# Substitutions in a minibinder against a Sphingomonadaceae AIG2-like protein

The target is a gamma-glutamylcyclotransferase AIG2-like domain-containing protein from Sphingomonadaceae.

Target sequence: MTAAFLFVYGTLRSDHAGPVADRLRREGRLIGPATTAGVLYRISDYYPGLVPGGNAKVVGDLYALGDPQSTLAWLDDYEECSPAFPRPWEYRRALIPAAGPQAQVDAWTYIYARDVTSLERIEGGDFLTPR

Starting binder sequence: SEKHPITEEDKEEIVETLEEMISLYDNGEAEYDILLALAVKLKLIKNKIADLNEFKDFVLDAFENLINSGEYGSLSDKEAEEVKDDIFDLVYPR

Predicted complex (target, then binder):
């Protein structure tokens, strides 16, 4: 059985306090800090969005998921891209490369699916870095 | 899809959902699966609202009014603040 991985770059990162990040820490095993190729945008004051690809890097955490079907189902609800939510979704789940502490893996990631041309880039690609 | 200003119908549904969530905390019955299911109701309303700051401000005001109603006697002031933080974390995923 192949392990499933999750890359998180916003409020689900291991340093964030809250019931959802707590639940992820219980259901997943934190592998460590990770990066992926992409650009991080400020969608609002409250949350970022990742657009994969290119030469820039996005900073986050990598988790291994023990029961990926169960965990990804509630994450899809939390990220508002499960079947309960009307399309088109603002975020979608995609499998993209993530460079972890020991190896690169393909990891599930919630990527931003709308137009970013008017949005501020978060320089350095790290949502938790103070301005 | 087309978004709209927050309606009186939206406000009523928000208050009812918040009442359910707060009651679960007050009764010691809050579990993440149940709370997330209720948070989905708030998220569906949020997805229809044009001004997300208007939505957030209303949710905050409604929460504070419910806490101050006197109906949730098991929650201390500190616990009520923790409940607020939990609910907002559930509704705003980033």
């Amino acid at each position: 059985m192949t392990a499933a991985f999750l890359f998180v770059y916003g409020t689900l990162r291991s340093d964030h306090a809250g019931p959802v990040a707590d639940r992820l820490r219980r259901e997943g095993r934190l592998i460590g800090p990770a990066t992926t190729a992409g650009v991080l945008y400020r969608i609002s004051d409250y949350y970022p969005g990742l657009v994969p690809g290119g030469n820039a890097k996005v900073v986050g955490d990598l988790y291994a998921l023990g029961d990926p079907q169960s965990t990804l189902a509630w994450l899809d609800d939390y990220e508002e891209c499960s079947p309960a939510f009307p399309r088109p979704w603002e975020y979608r789940r995609a499998l993209i490369p993530a460079a972890g502490p020991q190896a690169q893996v393909d990891a599930w990631t919630y990527i931003y699916a709308r137009d970013v041309t008017s949005l501020e880039r978060i320089e350095g690609g790290d949502f938790l870095t103070p301005r | 899809s087309e978004k709209h200003p927050i309606t009186e119908e939206d406000k009523e549904e928000i208050v009812e959902t918040l009442e359910e969530m707060i009651s679960l905390y007050d009764n010691g019955e809050a579990e993440y699966d149940i709370l997330l299911a209720l948070a989905v109701k708030l998220k569906l309303i949020k997805n229809k609202i044009a001004d997300l700051n208007e939505f957030k401000d209303f949710v905050l005001d409604a929460f504070e009014n419910l806490i101050n109603s006197g109906e949730y006697g098991s929650l201390s002031d500190k616990e009520a603040e923790e409940v607020k933080d939990d609910i907002f974390d559930l509704v705003y995923p980033r």

Every structure and binding outcome described here is computed, not measured.

## Tyrosine in place of Leu36

The starting binder is the first parent sequence. In its second helix, Leu36 rests against the target's Trp74 and Tyr78. With tyrosine in its place, the mutant ranks worse and has no reliable predicted pose. The larger ring and its hydroxyl may fit poorly beside two aromatic side chains.

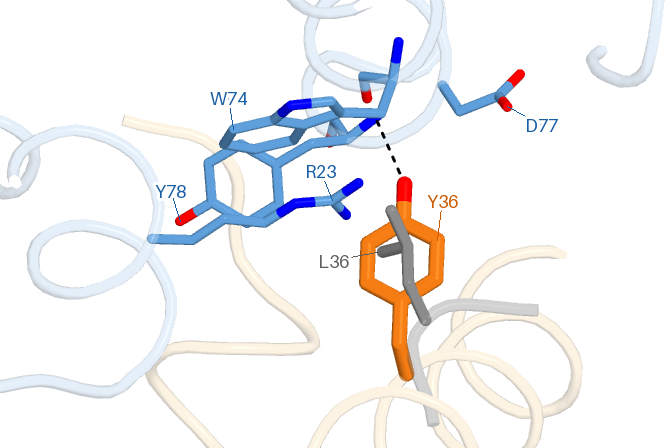
Tyrosine (orange) in place of binder Leu36 (gray), with target Arg23, Trp74, Asp77 and Tyr78 in blue. The close-ups each come from a single predicted structure, whose polar contacts are dashed; the text goes by what most predictions agree on, which may be fewer bonds.

## Lysine in place of Arg94

The binder's C-terminal Arg94 lies against target Tyr47, Pro48 and Tyr91, forms a salt bridge with Glu79, and hydrogen-bonds through its backbone to Thr11. Lysine here is disfavored by the calculation. Its contacts cannot be assigned with confidence, but positive charge alone seems insufficient at this position.

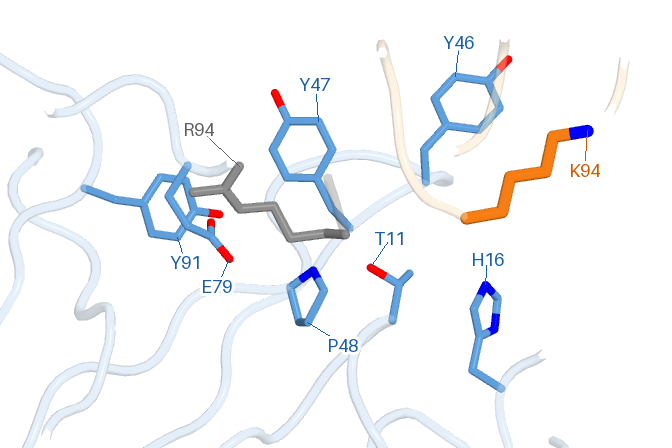
Lysine in place of Arg94, overlaid on the parent's pose, near target Thr11, Tyr47, Glu79 and Tyr91.

## Glutamine in place of Asn47

Asn47, in binder helix 2, hydrogen-bonds to target Glu80. Glutamine offers the same amide on a chain one methylene longer. The mutant comes out far ahead in the prediction and becomes the parent sequence.

Gln47 keeps the hydrogen bond and also meets target Phe85, while binder Tyr32 trades target Pro19 and Arg26 for Trp74. The extra reach may help in this particular sequence, though the gain could also reflect the shifted packing elsewhere.

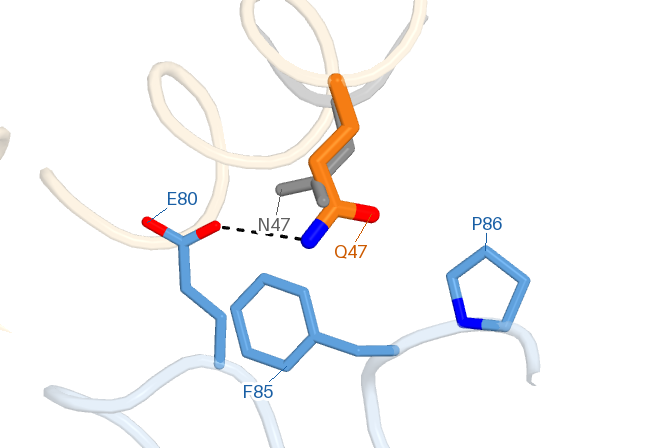
Glutamine in place of Asn47, with target Glu80, Phe85 and Pro86.

## Glutamate in place of Gln47

Binder Gln47 touches target Glu80 and Phe85, and glutamate preserves its shape while adding a negative charge. This substitution is predicted to destabilize the complex greatly. No dependable pose emerges, but a likely cause is that the carboxylate repels Glu80 and cannot donate a hydrogen bond to it.

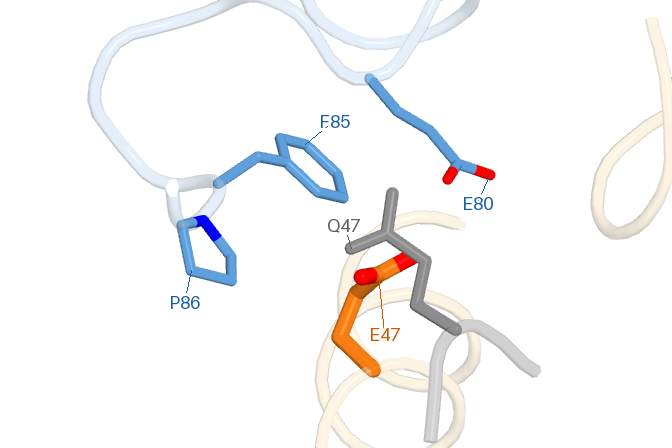
Glutamate in place of Gln47, beside target Glu80, Phe85 and Pro86.

## Leucine in place of Pro93

Pro93, in the binder's C-terminal loop, sits against target Tyr78. The leucine mutant ranks far better and is carried forward as the parent sequence, together with Gln47.

Leu93 contacts target Thr11 and Tyr46, and its backbone hydrogen-bonds to Tyr78. Binder Phe88 also reaches Tyr46, and binder Arg94 gains a hydrogen bond to the backbone of target Glu79. Removing proline frees the backbone and restores its NH group, which probably lets the tail settle while leucine supplies nonpolar surface.

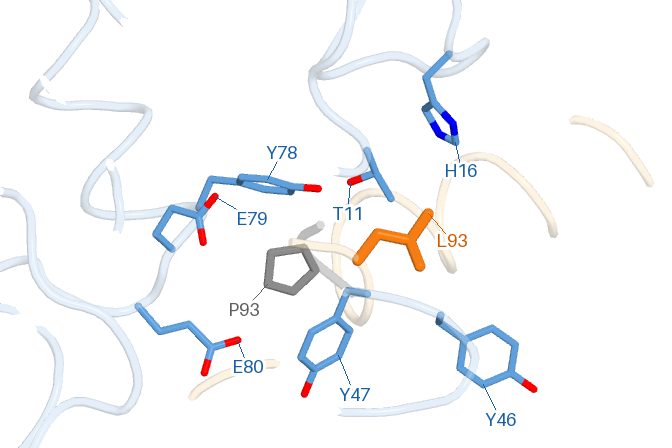
Leucine in place of Pro93, with target Thr11, Tyr46, Tyr78 and Glu79.

## Serine in place of Lys43

From binder helix 2, Lys43 runs along target Tyr78, Glu80 and Phe85, forming a salt bridge with Glu80 and a hydrogen bond to the Tyr78 backbone. The serine mutant is expected to be a weaker binder.

Ser43 still touches Glu80 and Phe85 but makes neither polar interaction, presumably because it is short and uncharged. Binder Phe88 and Leu93 also lose contacts.

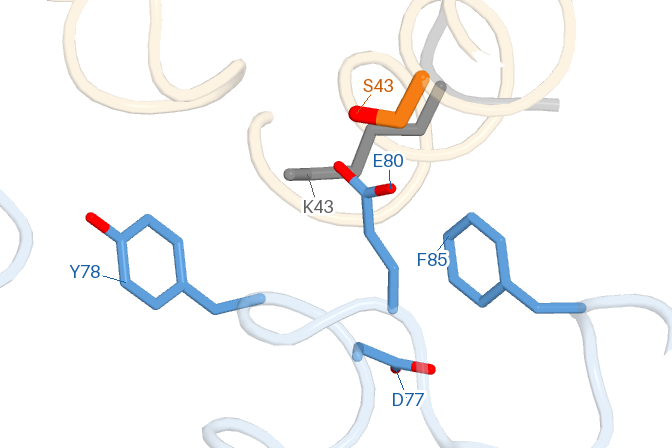
Serine in place of Lys43, with target Asp77, Tyr78, Glu80 and Phe85.

## Asparagine in place of Gln47

In the current parent sequence, Gln47 makes only its hydrogen bond to target Glu80. Restoring asparagine leaves the ranking about the same, and glutamine stays.

Asn47 holds that bond and touches target Phe85 and Pro86. Binder Tyr32 and Leu44 gain contacts, while binder Asp33 loses its salt bridge. Glutamine's earlier advantage apparently depends on the surrounding sequence: with Leu93 present, either amide serves.

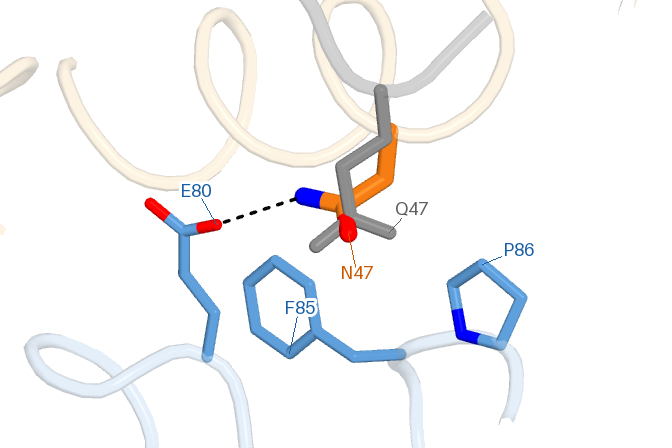
Asparagine in place of Gln47, near target Glu80, Phe85 and Pro86.

## Glycine in place of Ser74

Ser74 lies in a binder loop and has no lasting contact with the target. Glycine is neither favored nor disfavored by the calculation and is not kept. It makes no steady contact either, so this position probably contributes little to the interface.

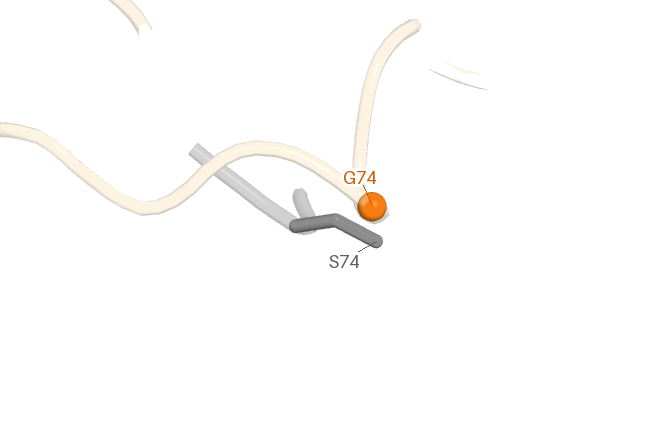
Glycine in place of Ser74, with no target residue near enough to draw.

## Glutamate in place of Leu93

Binder Leu93 leans on target Thr11 and Tyr46, with its backbone bonded to Tyr78. The glutamate mutant comes out behind in the prediction.

Glu93 retains the Thr11 and Tyr78 interactions and adds a hydrogen bond to target His16, but it leaves Tyr46. Binder Arg94 also loses its bond to the backbone of target Glu79. The new polar contact seemingly fails to repay the lost packing and the cost of drawing a charge out of water.

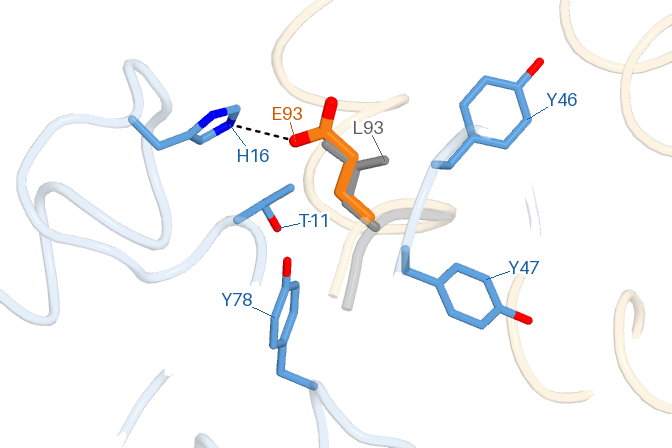
Glutamate in place of Leu93, with target Thr11, His16, Tyr46 and Tyr78.

## Glutamine in place of Asp33

Asp33, in binder helix 2, forms a salt bridge with target Arg23. With neutral glutamine, the mutant ranks about level with the parent sequence, which is retained. Gln33 only grazes Arg23, and binder Tyr32 picks up target Asp22. The salt bridge may be worth little, as is common where water competes for both charges.

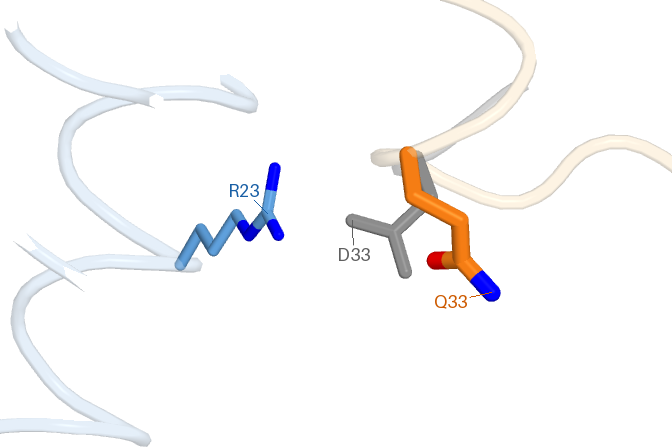
Glutamine in place of Asp33, beside target Arg23.

## Valine in place of Arg94

Binder Arg94 now pairs with target Glu79, Glu80 and Glu90, lies against Tyr47 and Tyr91, and hydrogen-bonds to Thr11 and the Glu79 backbone. Valine is strongly disfavored by the calculation.

Val94 makes only a backbone hydrogen bond to target Tyr47. The tail rearranges, with binder Tyr92 gaining contacts as Phe88 and Leu93 lose their packing. A short, branched, nonpolar side chain probably can neither reach along the tyrosines nor satisfy the polar groups nearby.

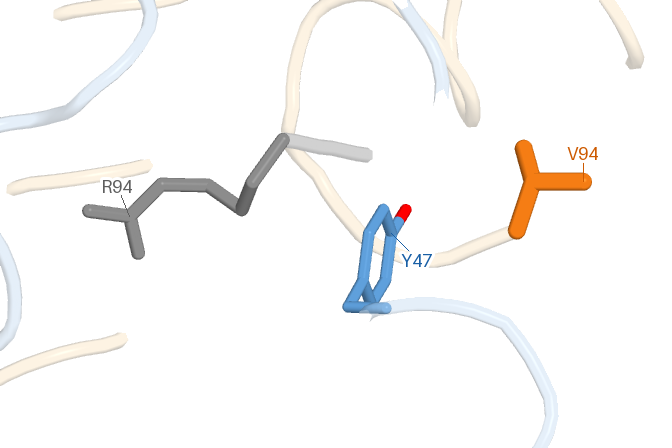
Valine in place of Arg94, with the parent overlaid on the mutant's pose beside target Tyr47.

## Glutamate in place of Asp89

Asp89, in binder helix 4, hydrogen-bonds to target His16 and touches Pro19. Lengthening it to glutamate makes no appreciable difference to the prediction, so aspartate remains. Glu89 lies along target Gly18, Pro19 and Val20 and bonds to the Val20 backbone instead of His16. The exchange appears to be roughly even.

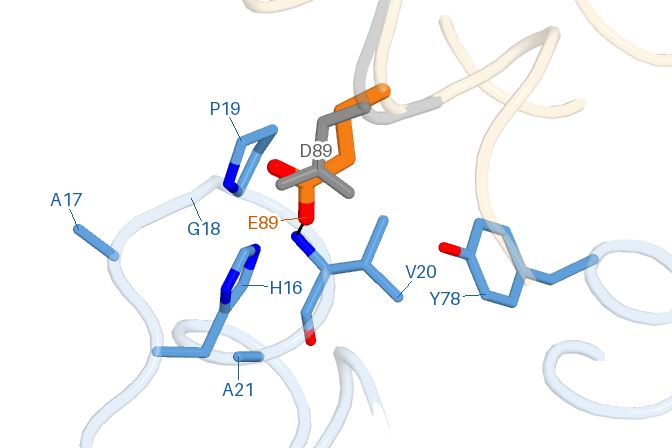
Glutamate in place of Asp89, with target His16, Gly18, Pro19 and Val20.

## Asparagine in place of Lys43

This substitution puts a short amide where binder Lys43 engages target Glu80, Phe85 and the Tyr78 backbone. The mutant ranks far worse.

Like serine, Asn43 stays against Glu80 and Phe85 without the salt bridge or the backbone hydrogen bond. Binder Phe88 and Leu93 again lose contacts, and gains at binder Tyr32, Lys56 and Tyr92 do not compensate. Lysine's long, charged side chain may help seat the tail as well as its own helix.

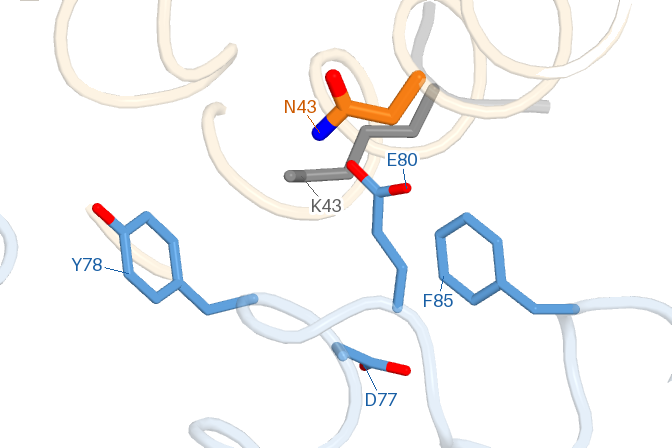
Asparagine in place of Lys43, near target Asp77, Tyr78, Glu80 and Phe85.

## Tyrosine in place of Asp86

Asp86, in binder helix 4, touches target Pro19. The tyrosine mutant comes out neither ahead nor behind in the prediction and is set aside. Tyr86 meets the same proline, while binder Tyr32 loses it and binder Leu36 loses target Tyr78. The ring finds no additional partner, which may be why it brings no benefit.

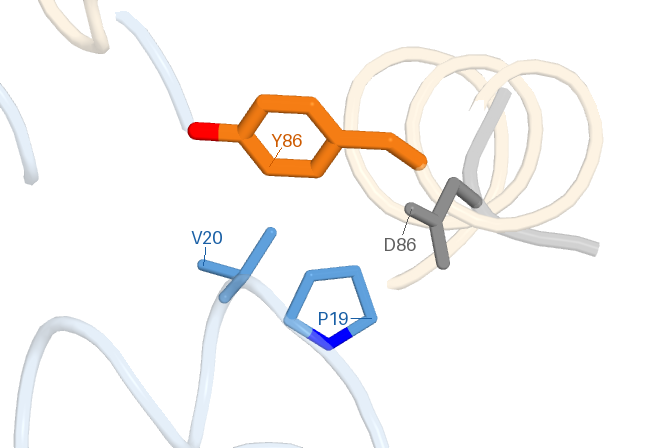
Tyrosine in place of Asp86, with target Pro19 and Val20.

## Methionine in place of Lys43

Methionine approaches the length of binder Lys43 but lacks the ammonium group that interacts with target Glu80 and the Tyr78 backbone. This mutant is expected to be a much weaker binder, and its placement on the target is uncertain. Taken with serine and asparagine, it suggests that neither length nor polarity alone replaces lysine's charged tip.

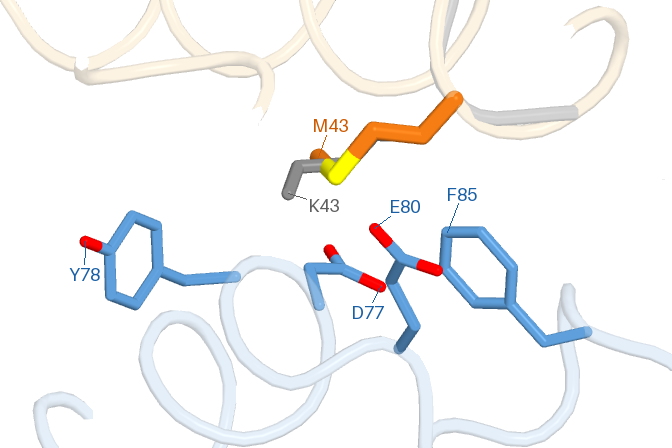
Methionine in place of Lys43, overlaid on the parent's pose, near target Tyr78, Glu80 and Phe85.

## Aspartate in place of Val40

Val40, in binder helix 2, nestles against target Asp77 and Phe85. Aspartate is predicted to destabilize the complex severely. Without a trustworthy pose, the explanation rests on chemistry: a carboxylate would probably repel Asp77 and be poorly solvated beside the phenyl ring.

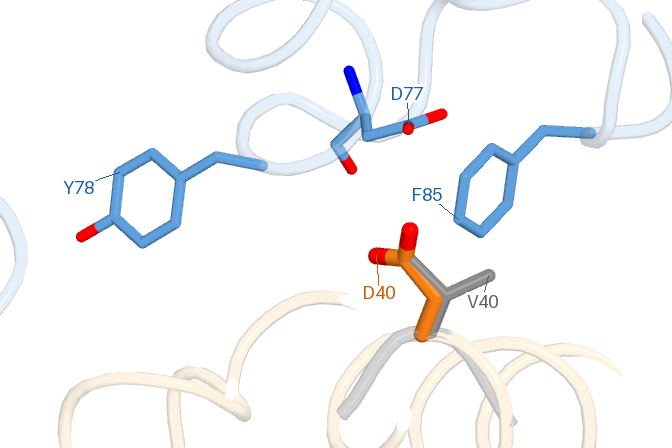
Aspartate in place of Val40, overlaid on the parent's pose, near target Asp77, Tyr78 and Phe85.

## Phenylalanine in place of Tyr32

Tyr32, in binder helix 2, contacts target Pro19 and Arg23. Phenylalanine removes only its hydroxyl. The substitution is favored by the calculation, and this mutant becomes the parent sequence.

Phe32 keeps Arg23 and exchanges Pro19 for target Val20 and Trp74, while binder Lys56 comes against target Tyr46. With no hydroxyl to solvate, the ring likely fits this largely nonpolar patch more easily.

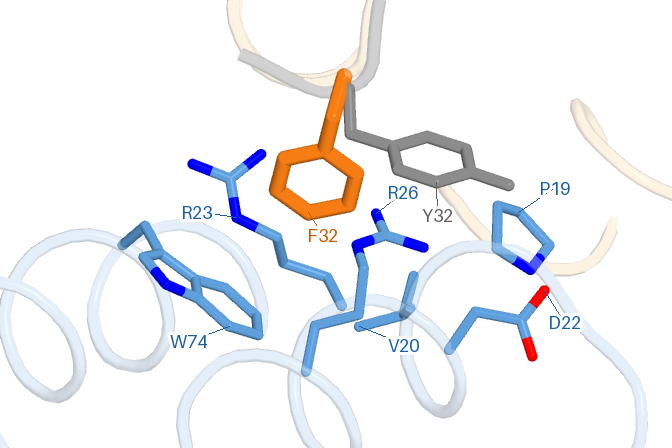
Phenylalanine in place of Tyr32, with target Pro19, Val20, Arg23 and Trp74.

## Glycine in place of Asp89

Binder Asp89 here hydrogen-bonds to target His16, touches Pro19, and bonds through its backbone to Tyr78. The glycine mutant ranks about the same and is not adopted.

Gly89 merely brushes Tyr78. Binder Phe32 gains target Pro19, and binder Arg94 loses one hydrogen bond with target Thr11. Since both glutamate and glycine are tolerated, aspartate's particular contacts appear dispensable.

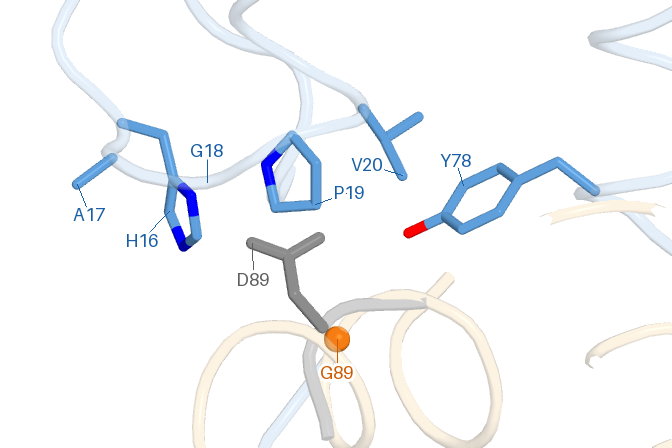
Glycine in place of Asp89, near target His16, Pro19, Val20 and Tyr78.

## Glutamine in place of Arg94

Binder Arg94 contacts target Thr11, Tyr47 and Tyr91 and forms salt bridges with Glu79, Glu80 and Glu90. With glutamine, predicted binding is essentially unchanged, and the parent sequence keeps arginine.

Gln94 has no salt bridges, yet it preserves a backbone hydrogen bond to Thr11 and the packing against Tyr47, Glu79 and Tyr91. Although lysine and valine are tested in different parent sequences, the pattern suggests that a long side chain with a flat, polar end matters more than charge.

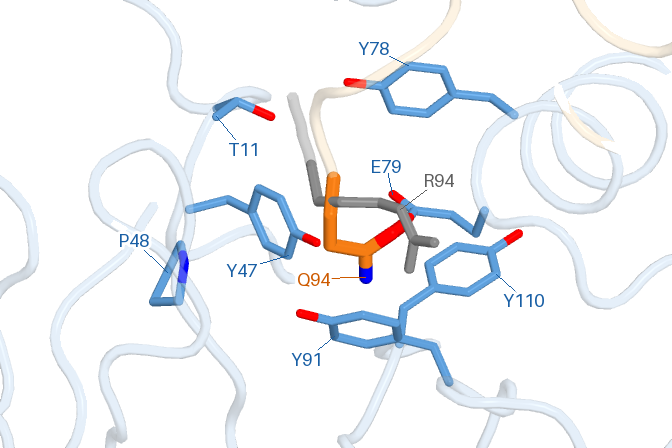
Glutamine in place of Arg94, with target Thr11, Tyr47, Glu79 and Tyr91.

## The final design and what the predictions favor

The best design overall carries phenylalanine in place of Tyr32, glutamine in place of Asn47 and leucine in place of Pro93. It ranks far better than the starting binder, and its interface is predicted with confidence.

Final binder sequence: SEKHPITEEDKEEIVETLEEMISLYDNGEAEFDILLALAVKLKLIKQKIADLNEFKDFVLDAFENLINSGEYGSLSDKEAEEVKDDIFDLVYLR

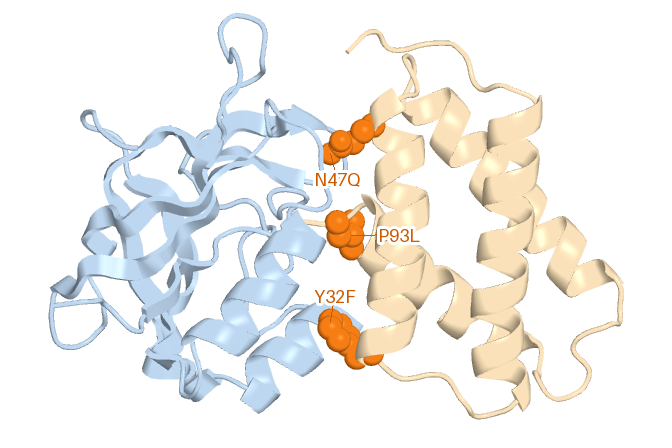
The final complex, with the target pale blue, the binder pale orange and the side chains that differ from the start as orange spheres.

The predictions favor an interface carried by binder helix 2 and the C-terminal tail. Along the helix, they prefer nonpolar side chains at three positions: phenylalanine at 32 against target Val20 and Trp74, leucine at 36 against Trp74 and Tyr78, and valine at 40 against Asp77 and Phe85. Facing target Glu80, they favor lysine at 43 and a neutral amide at 47, where glutamine and asparagine rank alike once Leu93 is present.

In the tail, the calculation prefers leucine at 93 against target Thr11 and Tyr46, and arginine or glutamine at 94 against target Tyr47 and Tyr91. Binder positions 33, 74, 86 and 89 tolerate the substitutions tried. The choices to avoid, by these predictions, are acidic residues at 40, 47 and 93, proline at 93, tyrosine at 36, uncharged replacements for Lys43, and lysine or valine at 94.